# A nanobody on the strand face of a DUF1828 domain

The target is a DUF1828 domain-containing protein from Clostridium, and the binder is a nanobody of 122 residues. The site is built mainly from neighbouring strands, with loops at their ends and one helical alanine at the margin. It poses a mixed chemical problem. Greasy side chains need to be covered by other greasy surface, yet basic and acidic residues sit among them and need partners of opposite charge. The strands also present backbone groups that are costly to bury without hydrogen bonds. A binder must therefore meet oil, charge and backbone at once.

All structures here are models, and all binding outcomes are computational estimates drawn from predicted interfaces; none has been measured.

Target sequence: MDFSALVLMERDGATGHLIREVGSYSVNEGAIYVTKLYLQDGVVNLFFGTGKDVEDWEFSAIYDLFDVDAFEKLGYNIEEIDSEFNPLWKITFDYEDDHEEIRAILNELCTIINECISKVLEDIKDKESEYI

Starting nanobody: QVQLVETGGGLVQAGGSLRLSCAASGNTISDYDVGWYRQAPGKQRELVAAIKRDGSTYYADSVQGRFTISRDNAKNAVYLQMNSLTPEDTAVYFCNASRDGDLYIGGLRDYWGQGTQVTVSS

Structure prediction before any mutation:
Amino acid sequence: MDFSALVLMERDGATGHLIREVGSYSVNEGAIYVTKLYLQDGVVNLFFGTGKDVEDWEFSAIYDLFDVDAFEKLGYNIEEIDSEFNPLWKITFDYEDDHEEIRAILNELCTIINECISKVLEDIKDKESEYI
Amino acid sequence: QVQLVETGGGLVQAGGSLRLSCAASGNTISDYDVGWYRQAPGKQRELVAAIKRDGSTYYADSVQGRFTISRDNAKNAVYLQMNSLTPEDTAVYFCNASRDGDLYIGGLRDYWGQGTQVTVSS
């Protein structure tokens, strides 16, 4: 694999199906954390997780220590999706019909995601006793 | 993440039939919703059929009545029966799986495998 790319799919609001590829965007290795990427009603929805199953205590520690401010300071909407077994976050931003603009946003997000996930997984390593 | 392998593509005359197979390894496909997508030269990848874990199905208008998606949990596979094929059905066909009905396990282009080529000659 010579490079990483993300596929943006159009989501049909009536059925919930991902019905058509909008585009494929060259990004970076942070893309491995992205679990869903779709366009619905003019809004890009990007979901990412930790890339691995976590223990119950890790779940709480990761949500407590994850640096959501890194995304908000750049103007991105980010929310925690805590209805899943493993940590999951959702980022939203408005779609523009400009391939390079979308690629640049996705690449920036992948960089931030990679840094923040790596940091939080390191930061929690000695926190188990605080969350048992 | 389930690994899927598409097979069953080939060259067929217009009016003919093909059966595509989407087989899982490592994980049980019964835990997933599965979709068949296709991408013709110069066109966007599009969903043609989907089957949820509960057995409910979806078909794009362009294939309704001609394609049938089915699930065989004993063989750990999902099939796409394609009848009455036309040259417009020529494409690379991909399967994709998701646990939550979004038919998407990951954002990476490489997770979409190589697919299986279907060529319908006139």
């Amino acid at each position: 694999m010579d490079f990483s790319a993300l596929v943006l799919m159009e989501r049909d609001g009536a059925t919930g199906h991902l019905i058509r590829e909008v585009g494929s965007y060259s990004v970076n290795e942070g893309a491995i954390y992205v679990t869903k990427l779709y366009l619905q009603d003019g809004v890009v929805n990007l979901f990412f997780g930790t890339g691995k199953d976590v223990e119950d205590w890790e779940f709480s520690a990761i949500y407590d220590l994850f640096d959501v401010d890194a995304f908000e300071k750049l103007g991105y909407n980010i929310e925690e999706i805590d209805s899943e077994f493993n940590p999951l976050w959702k980022i939203t931003f408005d779609y523009e019909d400009d391939h390079e603009e979308i690629r640049a946003i996705l690449n920036e997000l992948c960089t931030i995601i990679n840094e923040c996930i790596s940091k939080v997984l390191e930061d929690i390593k000695d926190k188990e006793s605080e969350y048992i | 993440q389930v690994q899927l392998v598409e097979t069953g593509g080939g060259l067929v005359q217009a009016g003919g039939s093909l059966r595509l197979s989407c087989a899982a390894s490592g994980n049980t496909i019964s835990d997933y919703d599965v979709g068949w997508y296709r991408q013709a030269p110069g066109k966007q990848r599009e969903l043609v059929a989907a089957i949820k874990r509960d057995g409910s199905t979806y078909y794009a208008d362009s294939v309704q009545g001609r394609f049938t998606i089915s699930r065989d949990n004993a063989k750990n596979a999902v099939y796409l029966q394609m009848n009455s094929l036309t040259p417009e059905d020529t494409a690379v066909y991909f399967c994709n799986a998701s646990r939550d009905g979004d038919l998407y396990i990951g954002g990476l282009r490489d997770y979409w495998g190589q697919g299986t080529q279907v060529t319908v000659s006139s």

Both chains are numbered sequentially from their first residue, so the nanobody numbers follow no antibody scheme.

In the starting model, the binder's framework holds one side of the site. Its Tyr37 lies against target Met9, Gln44 and Arg45 engage target Arg20 and Glu21, and Leu47 covers target His17 and Ile19. CDR2 adds Tyr58, and the long CDR3 runs along the target strands from Asp100 to Arg109. Each variant below is built on the template, meaning the best design so far, which at first is this starting nanobody.

## CDR2 over the histidine loop

The first variant makes a single change in CDR2, Y58R. It is expected to weaken the complex with the target greatly, and the template stays as it is. In the template, Tyr58 rests its ring on target His17, in a loop beside the strands. The model finds no placement for Arg58 that can be trusted. A likely reason is the loss of aromatic surface over the histidine, which arginine's charged chain does not replace.

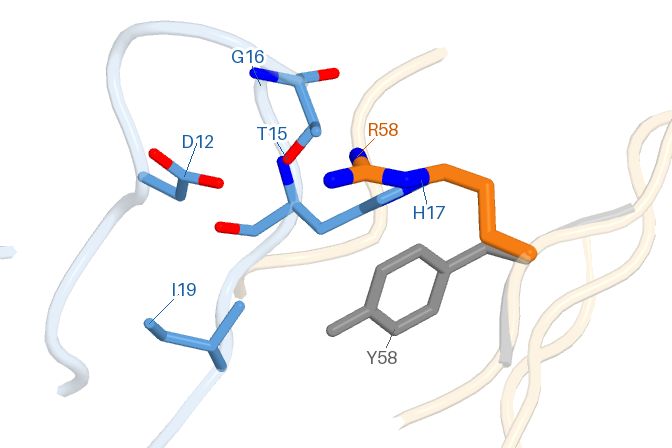
Close-up of Y58R near target residues Asp12, Thr15, Gly16, His17 and Ile19, with the old side chain in gray, the new one in orange and the target in blue. These views use one predicted model apiece and draw its polar contacts as dashes; some don't hold up in repeat predictions, and the text doesn't count them.

The next variant is Y58R/L103M, which repeats the arginine and adds a change in CDR3. The predicted binding outcome, with the template as the point of comparison, is a large loss, and neither change is kept. Leu103 only grazes target His17 in the template, and neither new side chain is placed with confidence. Leucine and methionine are both nonpolar, and Y58R alone already carries a large predicted penalty, so the arginine may account for much of the result. The effect of L103M itself remains unknown.

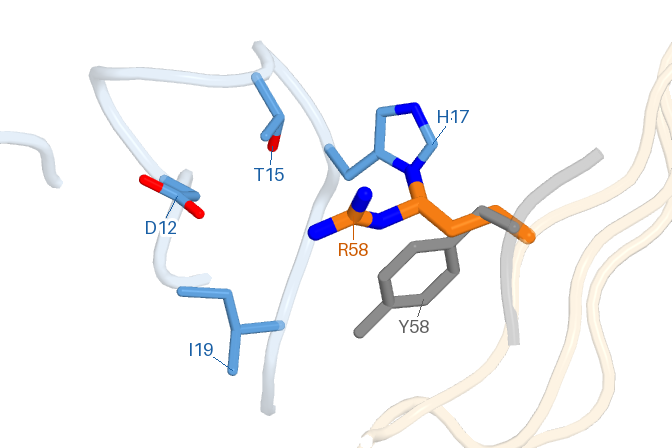
Close-up of Y58R, from the variant that also carries L103M, near target residues Asp12, Thr15, His17 and Ile19.

## CDR2 and the far end of CDR3

A50F/R109L places a large ring in CDR2 and removes a charge near the end of CDR3. Its predicted effect on binding is unfavorable, by a plain margin, and the template is unchanged. Ala50 has only slight contact with target His17. Arg109 does much more: it shares a backbone-to-backbone hydrogen bond with target Ala5, lies against Ala5 and Val7, and hydrogen-bonds to Ser24. Leucine's side chain cannot form a hydrogen bond, so losing the link to Ser24 may contribute. With two changes and no reliable placement for either, the blame cannot be divided.

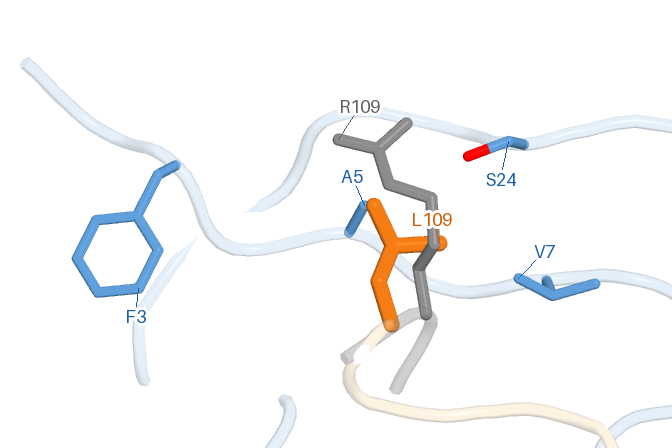
Close-up of R109L, from the variant that also carries A50F, near target residues Phe3, Ala5, Val7 and Ser24.

K52T/G107L again pairs CDR2 with CDR3. The variant is expected to weaken the complex with the target by a large margin, so the template keeps Lys52 and Gly107. Lys52 merely brushes target His17. Gly107 has no side chain, but its backbone hydrogen-bonds with the backbones of target Val7 and Val34. The model gives no dependable position for Thr52 or Leu107, so it cannot show whether those bonds survive. The contacts do not explain which change matters, or whether the two are harmful only together.

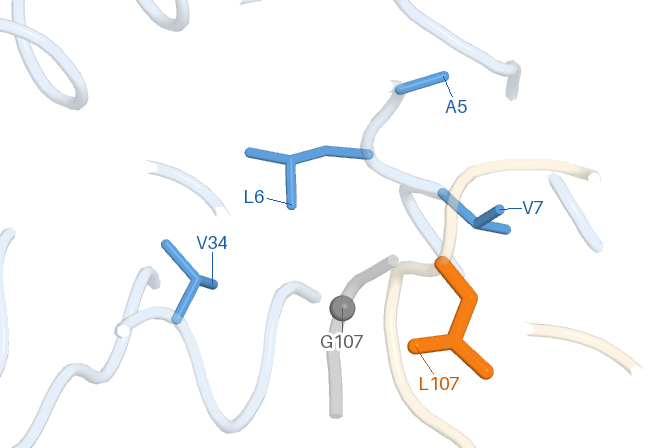
Close-up of G107L, from the variant that also carries K52T, near target residues Ala5, Leu6, Val7 and Val34.

## CDR3 beside the helical alanine

L108G is a single change that strips a side chain from CDR3. The predicted binding outcome, compared with the template, is a plain loss, and Leu108 stays. In the template this leucine covers target Ala31, in a helix, and its neighbour Ile32. Glycine offers no side chain with which to cover them, which probably explains the drop, although the placement of Gly108 is itself uncertain.

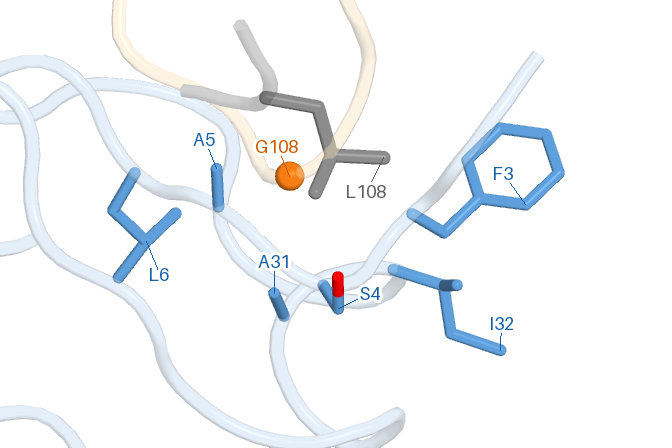
Close-up of L108G near target residues Phe3, Ser4, Ala5, Leu6, Ala31 and Ile32.

Y58W/L108M exchanges one aromatic residue for another in CDR2 and one nonpolar residue for another in CDR3. Its predicted effect on binding is favorable, by a plain margin, and both changes enter the template. Trp58 still rests on target His17, as Tyr58 did. Met108 moves away from Ala31 and Ile32 to lie against target Asp2 and Phe3, as the whole modelled pose shifts.

The shift has mixed consequences. Binder Trp112 gains a hydrogen bond to target Glu21, and binder Asp100 no longer sits near the like charge of target Glu84. However, binder Asp102 loses its salt bridge with target Arg11 and its packing against Lys36. Relief of the repulsion at Glu84 may help, but the contacts do not settle the matter, and the gain belongs to the pair.

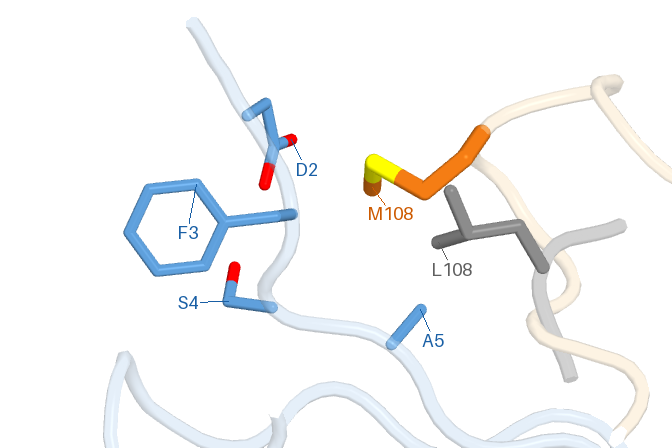
Close-up of L108M, from the variant that also carries Y58W, near target residues Asp2, Phe3, Ser4 and Ala5.

## Arginine 109 and leucine 103

R109Y is tried alone on the new template. It is expected to weaken the complex with the target, by a plain margin, and Arg109 is retained. In this shifted pose Arg109 has no lasting contact with the target, and neither does Tyr109. The contacts therefore leave the predicted loss unexplained.

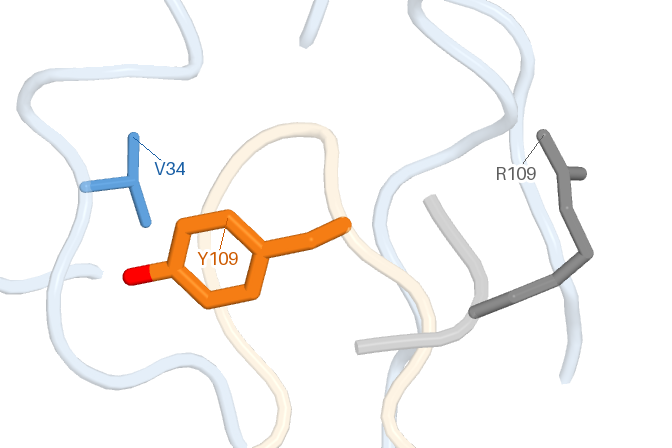
Close-up of R109Y near target residue Val34.

L103G/R109Y adds the removal of a side chain elsewhere in CDR3. The predicted binding outcome, set against the template, is a large loss, and both original residues remain. In this template Leu103 is well engaged, covering target Leu6, Val34 and Leu37, and glycine has no side chain to do the same. The fall is steeper than for R109Y alone, which hints that losing Leu103 adds a cost in this pose. That is only a tentative reading, since neither replacement is confidently placed.

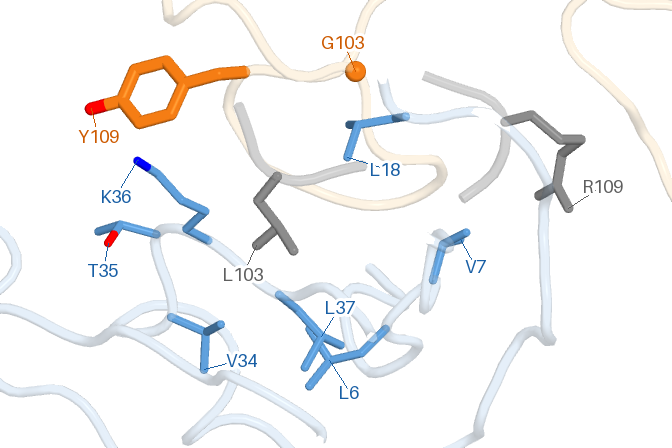
Close-up of L103G and R109Y near target residues Leu6, Val7, Leu18, Val34, Thr35, Lys36 and Leu37.

## The turns of CDR3

D100I/G106N replaces an acidic residue with a greasy one and gives a glycine a polar side chain. Its predicted effect on binding is strongly unfavorable, and the template is unchanged. The backbone of Asp100 hydrogen-bonds to target Lys36, while Gly106 has only passing contact with Ala5, Val7 and Ser24. A backbone bond need not vanish when the side chain changes, and the model places neither new residue reliably. The contacts do not explain the size of the loss or assign it to one change.

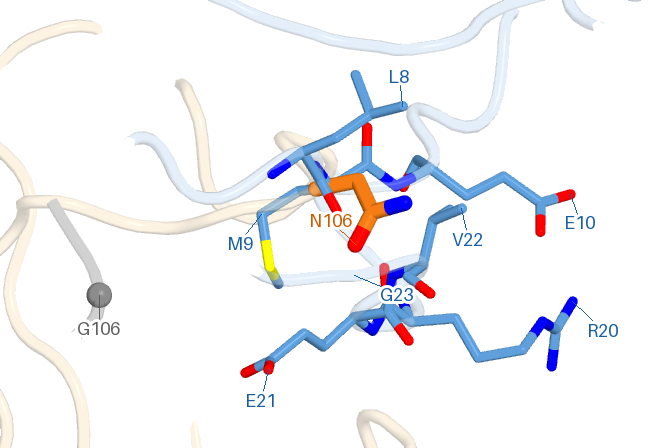
Close-up of G106N, from the variant that also carries D100I, near target residues Leu8, Met9, Glu10, Arg20, Glu21, Val22 and Gly23.

G107L now stands alone, on a template that carries Trp58 and Met108 and keeps Lys52. It is expected to strengthen the complex with the target by a large margin, and Leu107 joins the template. Gly107 has no stable contact in the previous pose. Leu107 covers target Leu6, Val34, Thr35 and Lys36, and its backbone hydrogen-bonds with that of Val7.

The pose shifts again. Binder Tyr104 gains a side-chain hydrogen bond to the backbone of target Val7, Met108 reaches Ala31, and Arg109 forms a backbone-to-backbone bond with Ala5. The hydrogen bond from Trp112 to Glu21 is lost. The likeliest reason for the gain is the nonpolar surface that leucine adds where glycine had none. The same change fared badly beside K52T on the starting nanobody, so its value may depend on its surroundings, on Lys52, or on both.

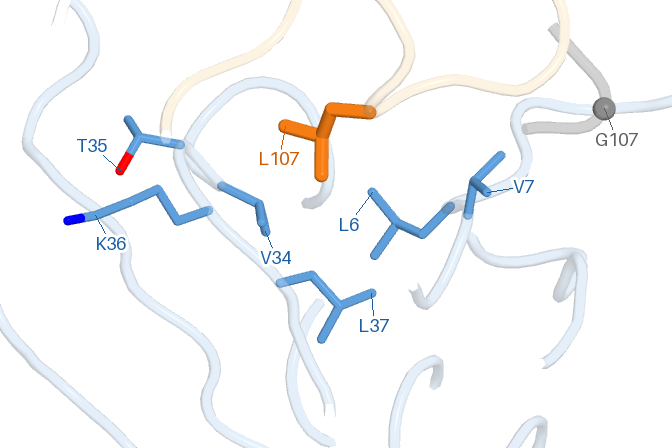
Close-up of G107L near target residues Leu6, Val7, Val34, Thr35, Lys36 and Leu37.

## Positions 103 and 108 in the new pose

L103G is tested by itself. The predicted binding outcome, relative to the template, is a wash, and Leu103 is kept. In the current pose this leucine lies only against target Thr35, and Gly103 still touches that residue lightly. There is probably little packing left here to lose, since Leu107 now covers Leu6 and Val34.

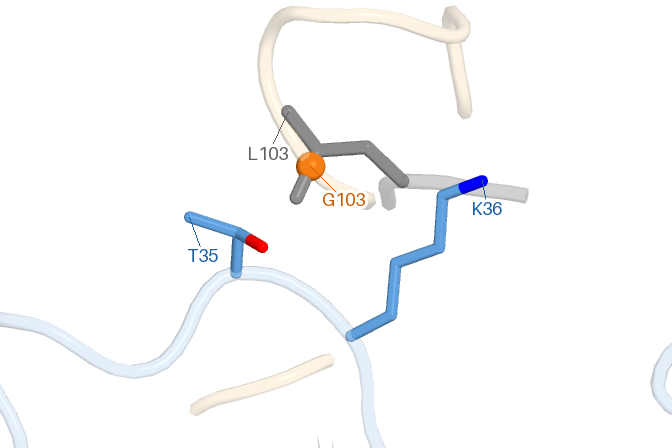
Close-up of L103G near target residues Thr35 and Lys36.

M108Y puts an aromatic ring with a hydroxyl group where methionine was. Its predicted effect on binding is null, and Met108 stays in the template. Met108 lies against target Ser4, Leu6 and Ala31. Tyr108 keeps Leu6 and Ala31, and its side chain hydrogen-bonds to the backbones of Ala31 and Val34. Meanwhile, binder Tyr104 loses its own bond to the backbone of Val7. These exchanges plausibly offset one another.

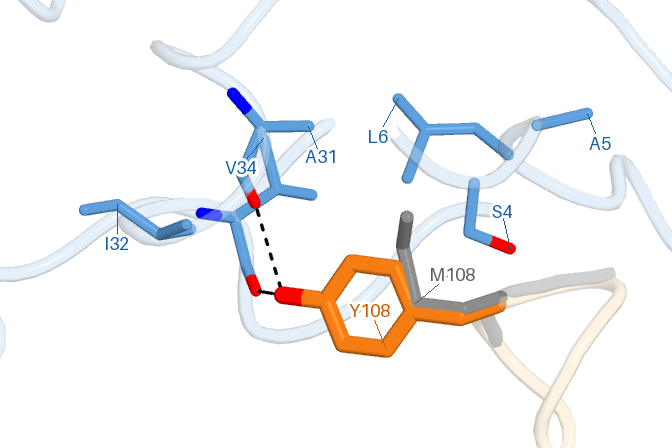
Close-up of M108Y near target residues Ser4, Ala5, Leu6, Ala31, Ile32 and Val34.

## Arginine 109 beside serine 24

G101N/R109Y returns to position 109, where the template's arginine is once more bonded to target Ala5 and Ser24. The variant is expected to weaken the complex with the target greatly, and neither change is kept. Asn101 only skims target Gly16. Tyr109 lies against Val7 and Glu21 but gives up the contacts with Ala5 and Ser24. Elsewhere, binder Arg45 loses its salt bridge with target Glu21, and Tyr104 loses its bond to Val7. Added contacts from Trp58 to Thr15 and Ile19 do not appear to compensate.

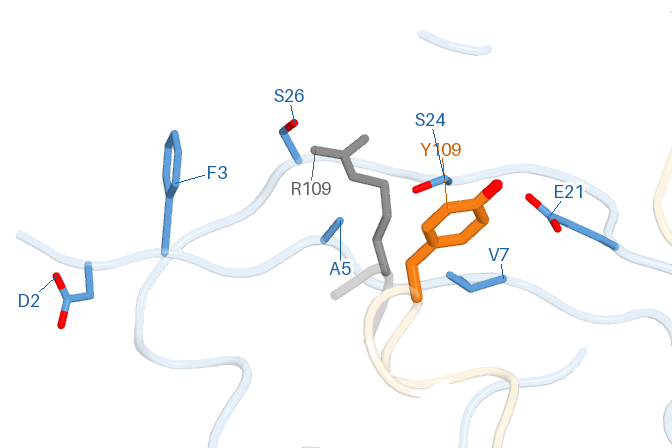
Close-up of R109Y, from the variant that also carries G101N, near target residues Asp2, Phe3, Ala5, Val7, Glu21, Ser24 and Ser26.

R109Y alone isolates that change on the same template. The predicted binding outcome, again judged against the template, is a large loss, so Arg109 remains. Tyr109 touches Val7, Glu21 and Ser24 and even hydrogen-bonds to Glu21. Yet the bonds to Ala5 and Ser24 are gone, Tyr104 loses Val7 and Met9, and Leu107 no longer reaches Leu6. The new polar contact seems too little to repay these losses.

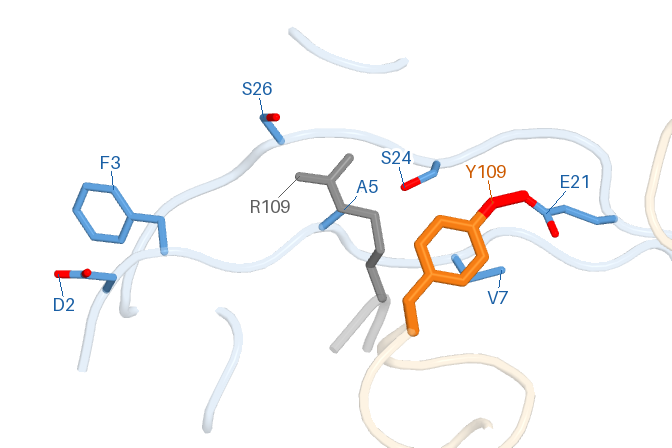
Close-up of R109Y near target residues Asp2, Phe3, Ala5, Val7, Glu21, Ser24 and Ser26.

I105V/R109Y combines the tyrosine with a small trim of a nonpolar side chain. Its predicted effect on binding is strongly unfavorable, and the template stands. Neither Ile105 nor Val105 has a stable contact with the target. Tyr109 only skims Ala5, Val7 and Ser24, and the contacts of Tyr104 with Val7 and of Leu107 with Leu6 are again lost. R109Y alone is enough to bring a large predicted loss, so I105V need not contribute.

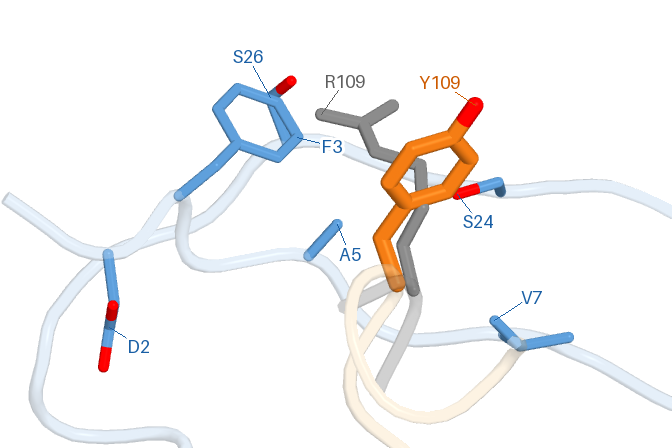
Close-up of R109Y, from the variant that also carries I105V, near target residues Asp2, Phe3, Ala5, Val7, Ser24 and Ser26.

## The assembled interface

The best design overall is the template that carries Y58W, L108M and G107L. Its predicted binding is far better than that of the starting nanobody, though the modelled interface earns only moderate confidence.

Final nanobody: QVQLVETGGGLVQAGGSLRLSCAASGNTISDYDVGWYRQAPGKQRELVAAIKRDGSTWYADSVQGRFTISRDNAKNAVYLQMNSLTPEDTAVYFCNASRDGDLYIGLMRDYWGQGTQVTVSS

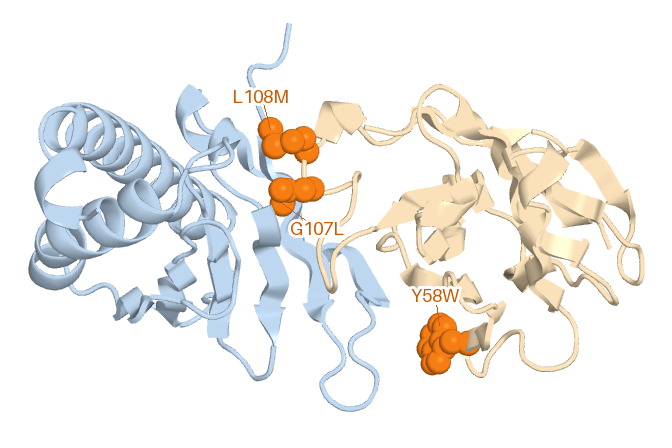
The whole final complex, with the target in pale blue, the binder in pale orange and the side chains that differ from the start as orange spheres.

## What this target wants from a binder

The predictions favor an aromatic residue at binder position 58, over target His17. Arginine there brings a large predicted loss, alone or in company. Tryptophan belongs to an improved pair, so its advantage over tyrosine is not isolated.

At position 107, they favor leucine in the final setting, where it covers Leu6, Val34, Thr35 and Lys36. The poor result beside K52T warns against assuming that it helps in every background. Position 108 wants a side chain with nonpolar surface: glycine costs binding in the starting design, while methionine and tyrosine are predicted to be equivalent in the later pose.

Arginine is the safest choice at position 109. Tyrosine is predicted to be worse in both templates where it is tried alone, and leucine appears only in a losing pair. Position 103 tolerates glycine once Leu107 is present, but that freedom may not extend to other poses.

Several residues were never varied, so their importance is inferred from contacts alone. In the final model, Asp102 pairs its negative charge with target Arg11, Arg45 pairs its positive charge with Glu21, and Tyr104 bonds to the backbone of Val7. Tyr37, Gln44 and Leu47 support the framework side. It seems prudent to keep them, and to treat K52T, A50F, D100I and G106N with caution, since each was seen only in a losing pair.